# Mutating a nanobody against the helical face of YlbF

The site on YlbF, a cell fate regulator of the YheA/YmcA/DUF963 family from Acidaminobacter, posed a problem of mixed chemistry. Its helices displayed hydrophobic side chains among glutamines and charges of both signs, so a binder had to cover greasy surface without stranding polar groups. All structures and binding effects here were predicted by a model, and none was measured.

Target sequence: MNVYDAANTLAHAIKNSEEYKNYKHMETAIKTHEPVKKMIDDFHAKQFELQKKQLSGETPSEFEMKQLQKLAETASVDPLARDFLTAEMRFSLMMQDVSKILSDVMEVEKLQ

Starting nanobody: QVQLVESGGGLVQAGDSLRVSCAGSGFLIALTTIGWFRQAPGKEREFVASISSGGDTDYADSVRGRFTISRDNAESMMYLQMNSLKPEDTAVYYCAANFDPNTSGYFRKDIDYWGQGTQVTVSS

Folding the sequences together gives this model.
Amino acid sequence: MNVYDAANTLAHAIKNSEEYKNYKHMETAIKTHEPVKKMIDDFHAKQFELQKKQLSGETPSEFEMKQLQKLAETASVDPLARDFLTAEMRFSLMMQDVSKILSDVMEVEKLQ
Amino acid sequence: QVQLVESGGGLVQAGDSLRVSCAGSGFLIALTTIGWFRQAPGKEREFVASISSGGDTDYADSVRGRFTISRDNAESMMYLQMNSLKPEDTAVYYCAANFDPNTSGYFRKDIDYWGQGTQVTVSS
């Protein structure tokens, strides 16, 4: 199997995973529920703010991380929002694991 | 990257109290069932206590009434308050997590993540 066949096989495996399927299902489920979609959008906006800080070299503060946890806790009172955020978290954790595998081979110059 | 780090173990006398803590990172603690297991020398790891994302708790019969589990989602912390400790409570205590927001309080058979453990020793 060449590298490109392996990459396509990985993409197929991801799309067939329970994590991906559940995430796509929940994404569709929240589209028509405006209050839930708003809670998710607020959570994503905060998440994006922290990502931008990290990309600019800043470290998110403990207070900012607490704010993100608080938004998740508040949203989780609603079962639909909770289920979406759970599906999203599980998918993201799977993708972090995949990305970690790939990043190890991409850091060929690193002696430490 | 998901991490669970225990702290607060130590050596105490029978009848004493001790609180162990578990710090979580890399995940949204509000969406998880978290708990404690323990393993005494020569024994299998056994369930001690759990708390669901919705706050429902469960305890092993051997610790019910003596141990109290709690969580602080804002701080990404979970605690086990251990009162009236006995020599048979001597074990390595492990923090554990399942990424399930279910409200039943029971762990799935397969634990998603384990901590490294903290030693609790109760002398007679």

Numbering ran sequentially along each chain, without an antibody scheme. At the start, the binder's CDR1 loop lay against target Phe43, Gln69, Ala72, Glu73, Leu85 and Met89, and CDR3 against Arg82, Thr86, Met89, Arg90 and Leu93. Each mutant was built from and compared with the incumbent, the best design so far.

## Mutant 1

With lysine in place of Tyr113 in CDR3, predicted binding outperformed that of the starting design. The tyrosine had only grazed target Asp97, and the lysine found no lasting partner. Backbone hydrogen bonds from binder Gln1 to target Gln96 and from binder Phe99 to target Arg90 disappeared, so the contacts did not explain the gain. This mutant became the incumbent.

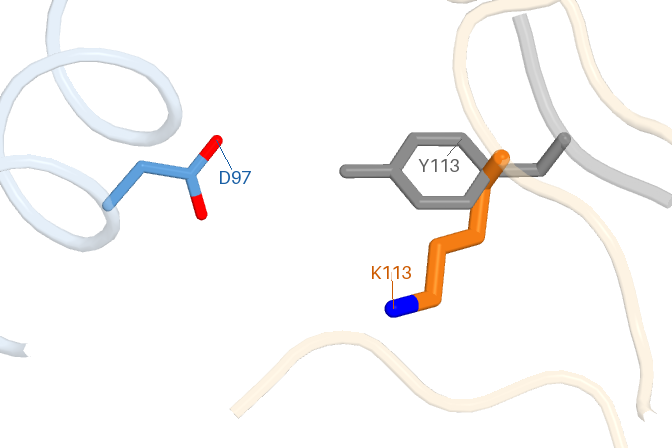
Lysine in place of Tyr113 near target Asp97, with the old side chain gray, the new one orange and target residues blue. Dashes in these pictures mark polar contacts in a single prediction; the text follows the consensus of the predictions, so the two can differ.

## Mutant 2

With phenylalanine in place of Ile29 in CDR1, the modelled complex seemed more loosely bound. Both residues hydrogen-bonded to target Gln69 through the backbone, so the ring added no contact. Binder Leu31 meanwhile lost touch with target Met89, suggesting a small shift in the loop. Ile29 stayed.

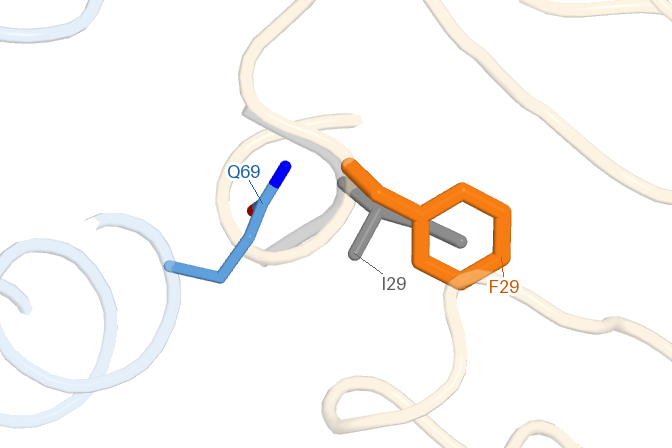
Phenylalanine in place of Ile29, with target Gln69.

## Mutant 3

Compared with the incumbent, the binder carrying glycine in place of Phe99 in CDR3 showed a large loss of predicted affinity. The ring had rested on target Met89 and Leu93, and without it the binder could not be placed reliably. Glycine probably left that hydrophobic patch uncovered and may have loosened the loop. Phe99 was retained.

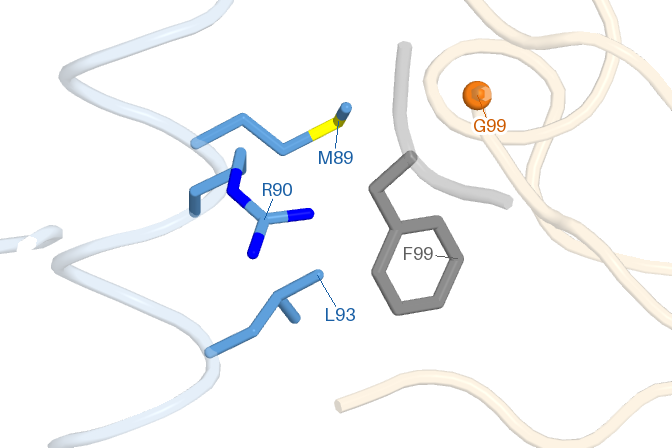
Glycine in place of Phe99, laid onto the earlier pose, with target Met89, Arg90 and Leu93.

## Mutant 4

Given methionine in place of Leu31 in CDR1, the complex was predicted to be less stable. Leucine had nestled against target Leu85 and Met89, whereas methionine kept Leu85 but traded Met89 for Ser76 and Arg82. Despite new packing elsewhere, binder Phe27 and Ile29 lost their backbone hydrogen bonds to target Gln69. The longer side chain may have displaced the loop, and it was dropped.

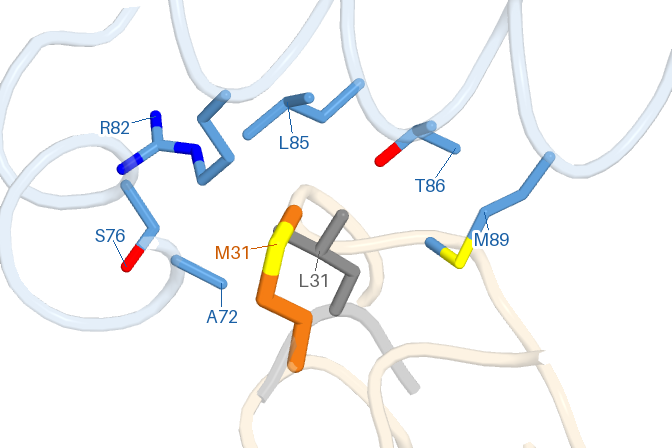
Methionine in place of Leu31, with target Ser76, Arg82, Leu85 and Met89.

## Mutant 5

With isoleucine in place of Leu31, glutamate in place of Asp100 and serine in place of Asp112, predicted binding underperformed the incumbent's. Isoleucine preserved the contacts with target Leu85 and Met89. In CDR3, the salt bridge to target Arg90 passed from Asp112 to Glu100, and Pro101 left target Arg82. The new bridge may have been a poor substitute, but no mutation could be singled out. None was kept.

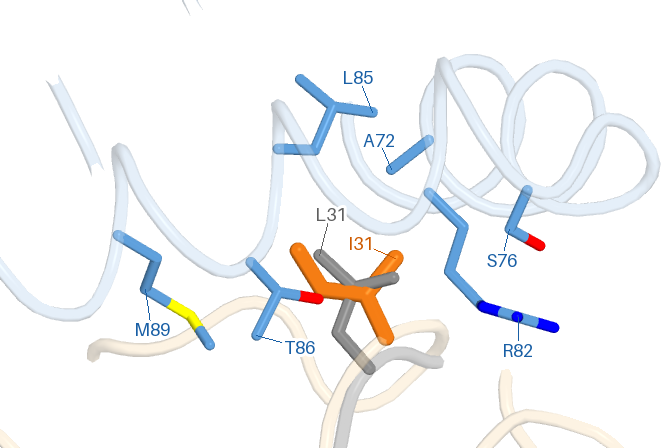
Isoleucine in place of Leu31, with target Leu85, Met89 and their neighbours.

## Mutant 6

With tyrosine in place of Leu28, phenylalanine in place of Ile29 and threonine in place of Pro101, the modelled complex seemed more tightly bound. Tyr28 kept leucine's contacts with target Phe43, Ala72 and Met89, reached Leu68 as well, and hydrogen-bonded to Gln47. Phe29 maintained the backbone bond to target Gln69, while Thr101 gave up proline's contacts with target Arg82 and Thr86. Binder Asn73 and Phe99 gained packing against target Glu73 and Arg90, respectively.

A ring with a polar tip suited a hydrophobic patch edged by glutamine, making Tyr28 a plausible contributor, although it was not tested alone. All three mutations were carried forward.

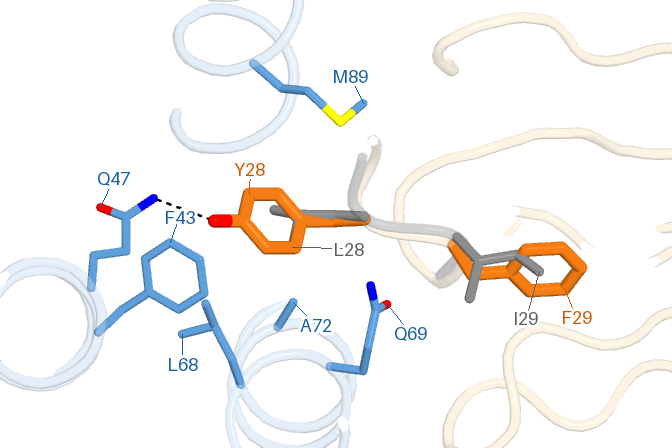
Tyrosine in place of Leu28 and phenylalanine in place of Ile29, with target Phe43, Gln47, Leu68, Gln69, Ala72 and Met89.

## Mutant 7

The binder carrying leucine in place of Ile34, serine in place of Thr103 and tyrosine in place of Lys113 showed a loss of predicted affinity. Position 34 in CDR1 stayed clear of the target, position 103 in CDR3 still skimmed target Arg82, and Tyr113 brushed target Leu93. Framework Glu75 came near target Glu62, a possible repulsion, but the cause remained unresolved. The incumbent stood.

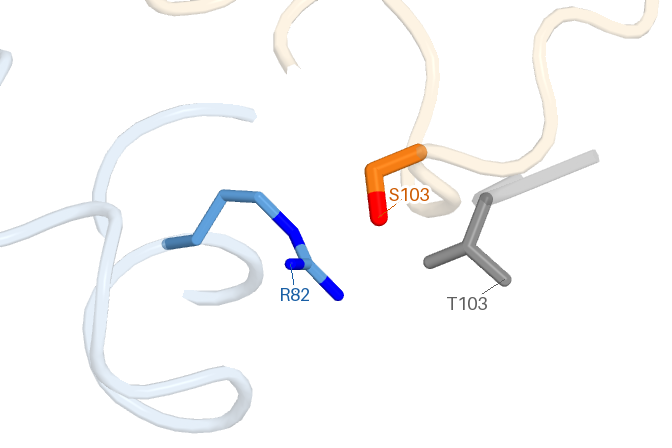
Serine in place of Thr103, with target Arg82.

## Mutant 8

Given valine in place of Thr32 in CDR1, the complex was expected to be about as stable as before. Threonine had made no persistent contact, and the similarly sized valine only grazed target Met89. Exchanging a hydroxyl for a methyl apparently mattered little at this margin, and Thr32 remained.

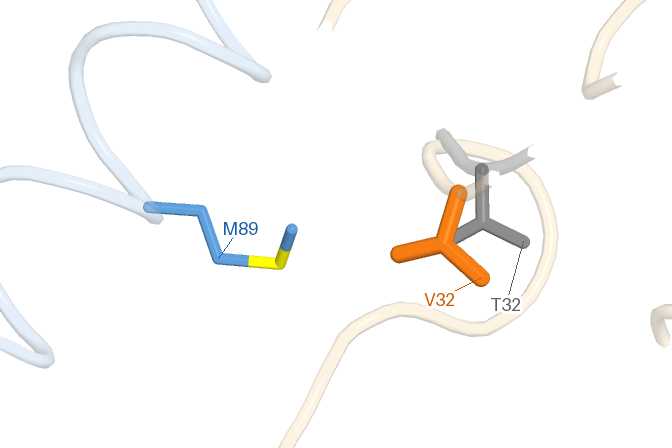
Valine in place of Thr32, with target Met89.

## Mutant 9

With phenylalanine in place of Tyr28, predicted binding fell far short of the incumbent's, and no dependable binding geometry emerged. The mutation removed only the hydroxyl that had bonded to target Gln47, which suggested that this bond helped seat the ring among target Phe43, Leu68, Ala72 and Met89. Leucine had managed without it, however, so the need may have been specific to an aromatic ring here. Tyr28 stayed.

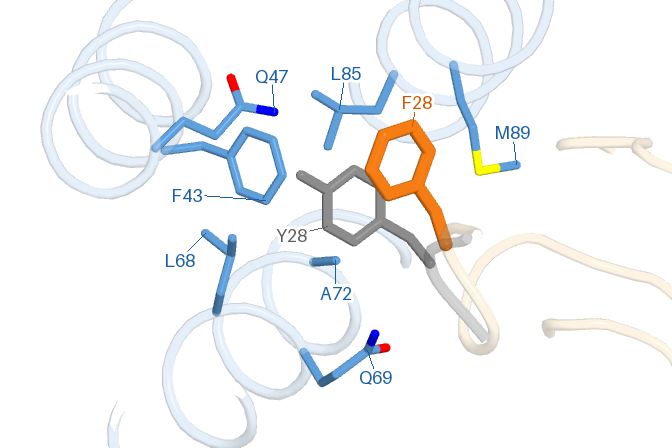
Phenylalanine in place of Tyr28, laid onto the earlier pose, with target Phe43, Gln47, Leu68, Ala72 and Met89.

## Mutant 10

With tyrosine in place of Lys113 as the sole mutation, the modelled complex seemed more loosely bound. The ring brushed target Leu93, whereas lysine had no regular partner. This agreed with mutant 1 and could account for part of mutant 7's loss, though the contacts offered no reason for the preference. Lys113 was retained.

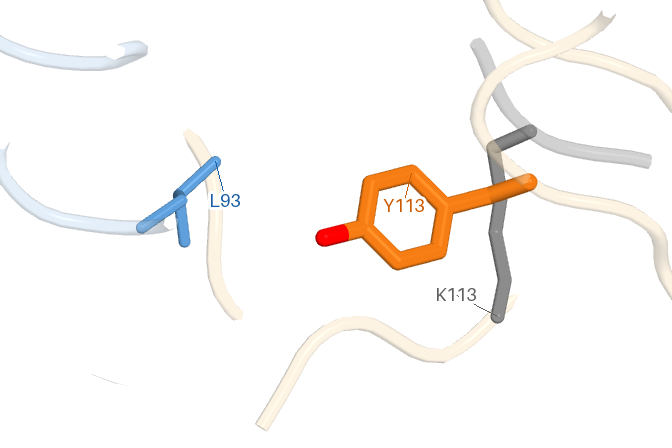
Tyrosine in place of Lys113, with target Leu93.

## Mutant 11

The binder carrying tyrosine in place of Ala30, methionine in place of Phe99 and glycine in place of Asp100 showed a large loss of predicted affinity, and its position became uncertain. Ala30 had sat against target Glu73, Phe99 against Met89, Arg90 and Leu93, and Asp100 lightly against Thr86. Crowding in CDR1, loss of the ring or a slacker CDR3 could each have contributed. The mutant was discarded.

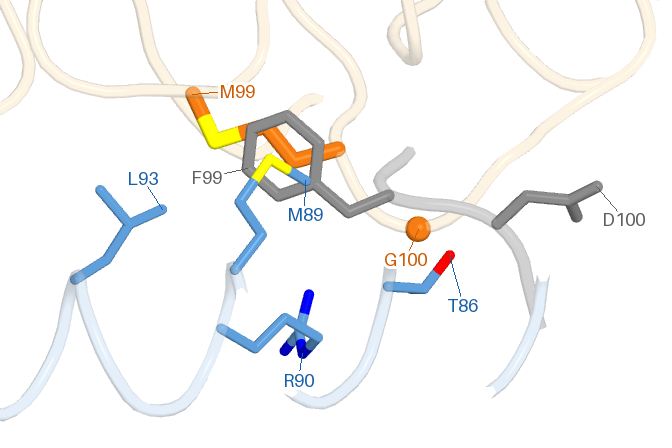
Methionine in place of Phe99 and glycine in place of Asp100, with target Thr86, Met89, Arg90 and Leu93.

## Mutant 12

Given serine in place of Asp56 in CDR2, with lysine in place of Tyr106 and leucine in place of Phe107 in CDR3, the complex was predicted to be more stable. None of these positions held a sustained target contact before or after, and binder Phe99 lost its packing against target Arg90. The contacts left the gain unexplained, though loop shape or overall charge may have mattered. All three entered the incumbent.

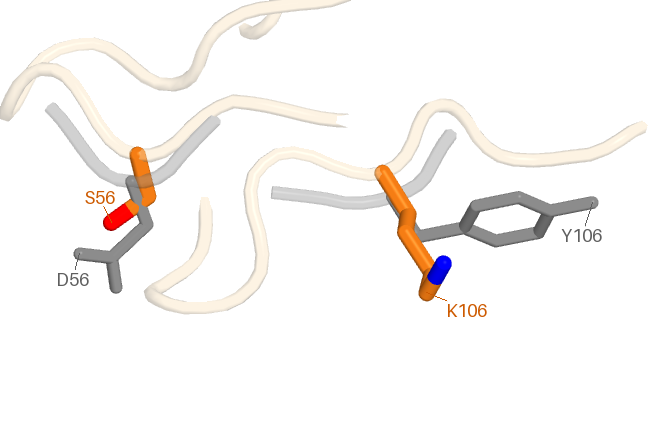
Serine in place of Asp56 and lysine in place of Tyr106, with no target residue close enough to draw.

## Mutant 13

With isoleucine in place of Tyr28, glutamate in place of Phe99 and valine in place of Asp100, predicted binding greatly underperformed the incumbent's. No reliable arrangement was found. Isoleucine could not reproduce tyrosine's bond to target Gln47, and glutamate brought charge to where a ring had covered target Met89 and Leu93. Asp100 had only skirted target Thr86 and Arg90. The effects were inseparable, and nothing was kept.

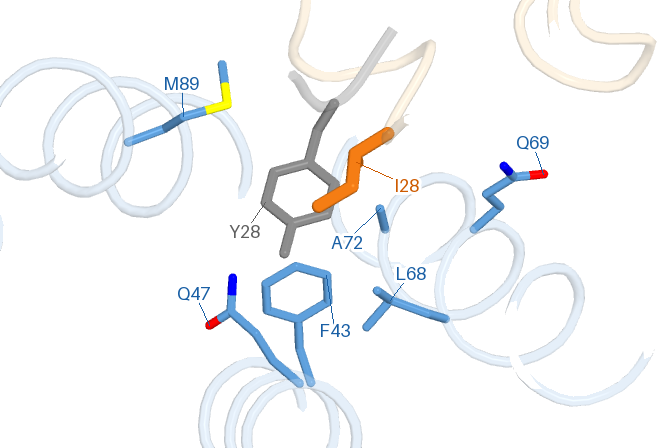
Isoleucine in place of Tyr28, with target Phe43, Gln47, Leu68, Ala72 and Met89.

## Mutant 14

With aspartate in place of Leu31, the modelled complex seemed far more loosely bound and had no well-defined geometry. Leucine had lain against target Leu85 and Met89. A carboxylate there would probably shed water without gaining a polar partner, a cost that similarity in shape could not offset. Leu31 stayed.

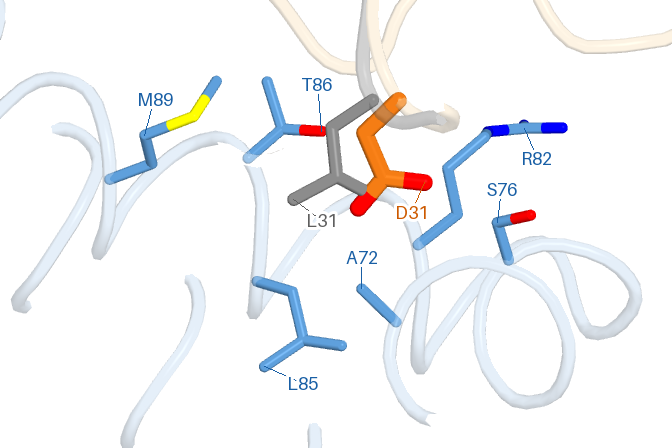
Aspartate in place of Leu31, laid onto the earlier pose, with target Leu85, Met89 and their neighbours.

## Mutant 15

The binder carrying serine in place of Tyr28, proline in place of Leu31 and glycine in place of Phe99 showed a large loss of predicted affinity and could not be positioned with confidence. The mutations stripped away side chains that had covered target Phe43, Leu85, Met89 and Leu93. Glycine at 99 had been severely damaging alone, so little could be inferred about the other two. The incumbent stood.

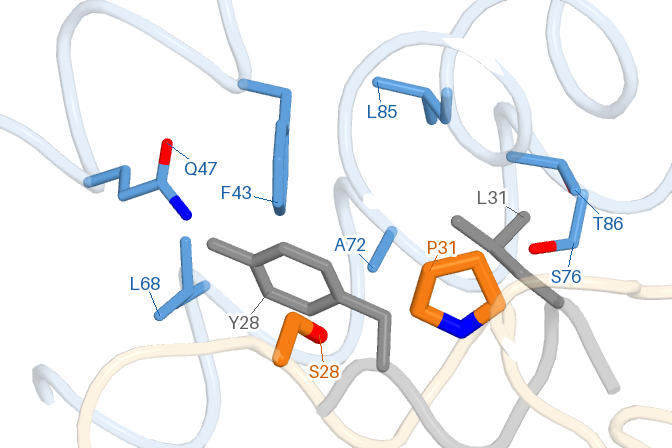
Serine in place of Tyr28 and proline in place of Leu31, with target Phe43, Gln47, Leu68, Ala72 and Leu85.

## Mutant 16

Given isoleucine in place of Phe27, valine in place of Thr32 and lysine in place of Phe99, the complex was expected to be far less stable, and its structure was uncertain. Phe27 had bonded to target Gln69 through its backbone, and valine at 32 had earlier been neutral. Suspicion fell on lysine, a charge facing target Met89 and Leu93 near the positive Arg90, though it was not isolated. The mutations were dropped.

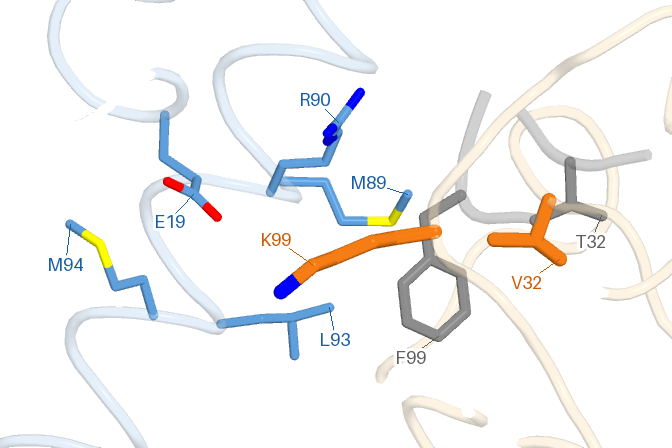
Lysine in place of Phe99 and valine in place of Thr32, with target Met89, Arg90 and Leu93.

## Mutant 17

With glutamate in place of Asp100, predicted binding outperformed the incumbent's. Aspartate had lightly touched target Thr86 and Arg90, and glutamate brushed only Thr86. The salt bridge seen in mutant 5 did not reappear, so the contacts gave no explanation. Glu100 was kept.

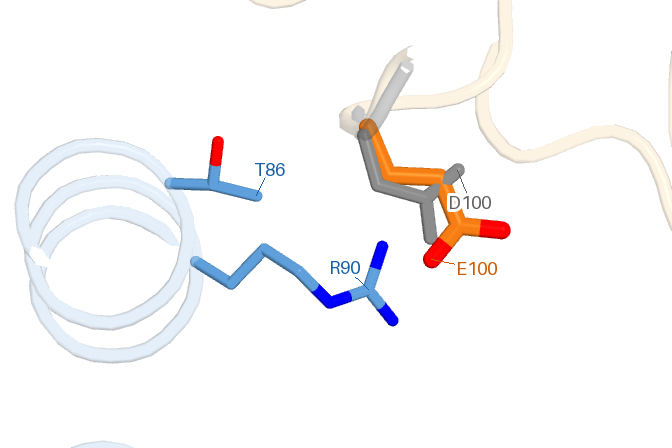
Glutamate in place of Asp100, with target Thr86 and Arg90.

## The final design and what the target wanted

Mutant 17 was the best overall, with a confidently modelled interface and predicted binding far better than at the start. It carried Tyr28, Phe29, Ser56, Glu100, Thr101, Lys106, Leu107 and Lys113.

Final nanobody: QVQLVESGGGLVQAGDSLRVSCAGSGFYFALTTIGWFRQAPGKEREFVASISSGGSTDYADSVRGRFTISRDNAESMMYLQMNSLKPEDTAVYYCAANFETNTSGKLRKDIDKWGQGTQVTVSS

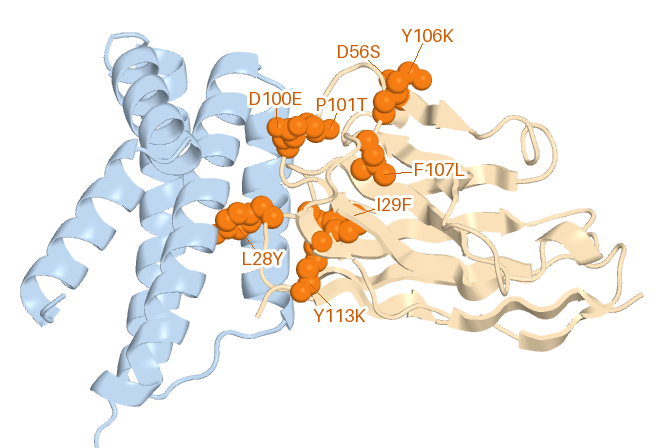
The final complex, with the target pale blue, the binder pale orange and side chains that differ from the start as orange spheres.

The predictions favored three hydrophobic anchors on the binder. Position 28 did best with tyrosine, its ring against target Phe43, Leu68, Ala72 and Met89 and its hydroxyl bonded to Gln47. Position 31 preferred leucine against target Leu85 and Met89. Position 99 favored phenylalanine over target Leu93, and every mutant that replaced it fared far worse.

Around these anchors, the final model retained backbone hydrogen bonds from binder positions 27 and 29 to target Gln69, and salt bridges from binder Glu75 to target Lys66 and from binder Asp112 to target Arg90. Lysine at 113 and glutamate at 100 were also favored, for reasons the contacts did not reveal.

The predictions argued against removing the hydroxyl of Tyr28, putting methionine or a carboxylate at 31, restoring tyrosine at 113, and giving up the ring at 99.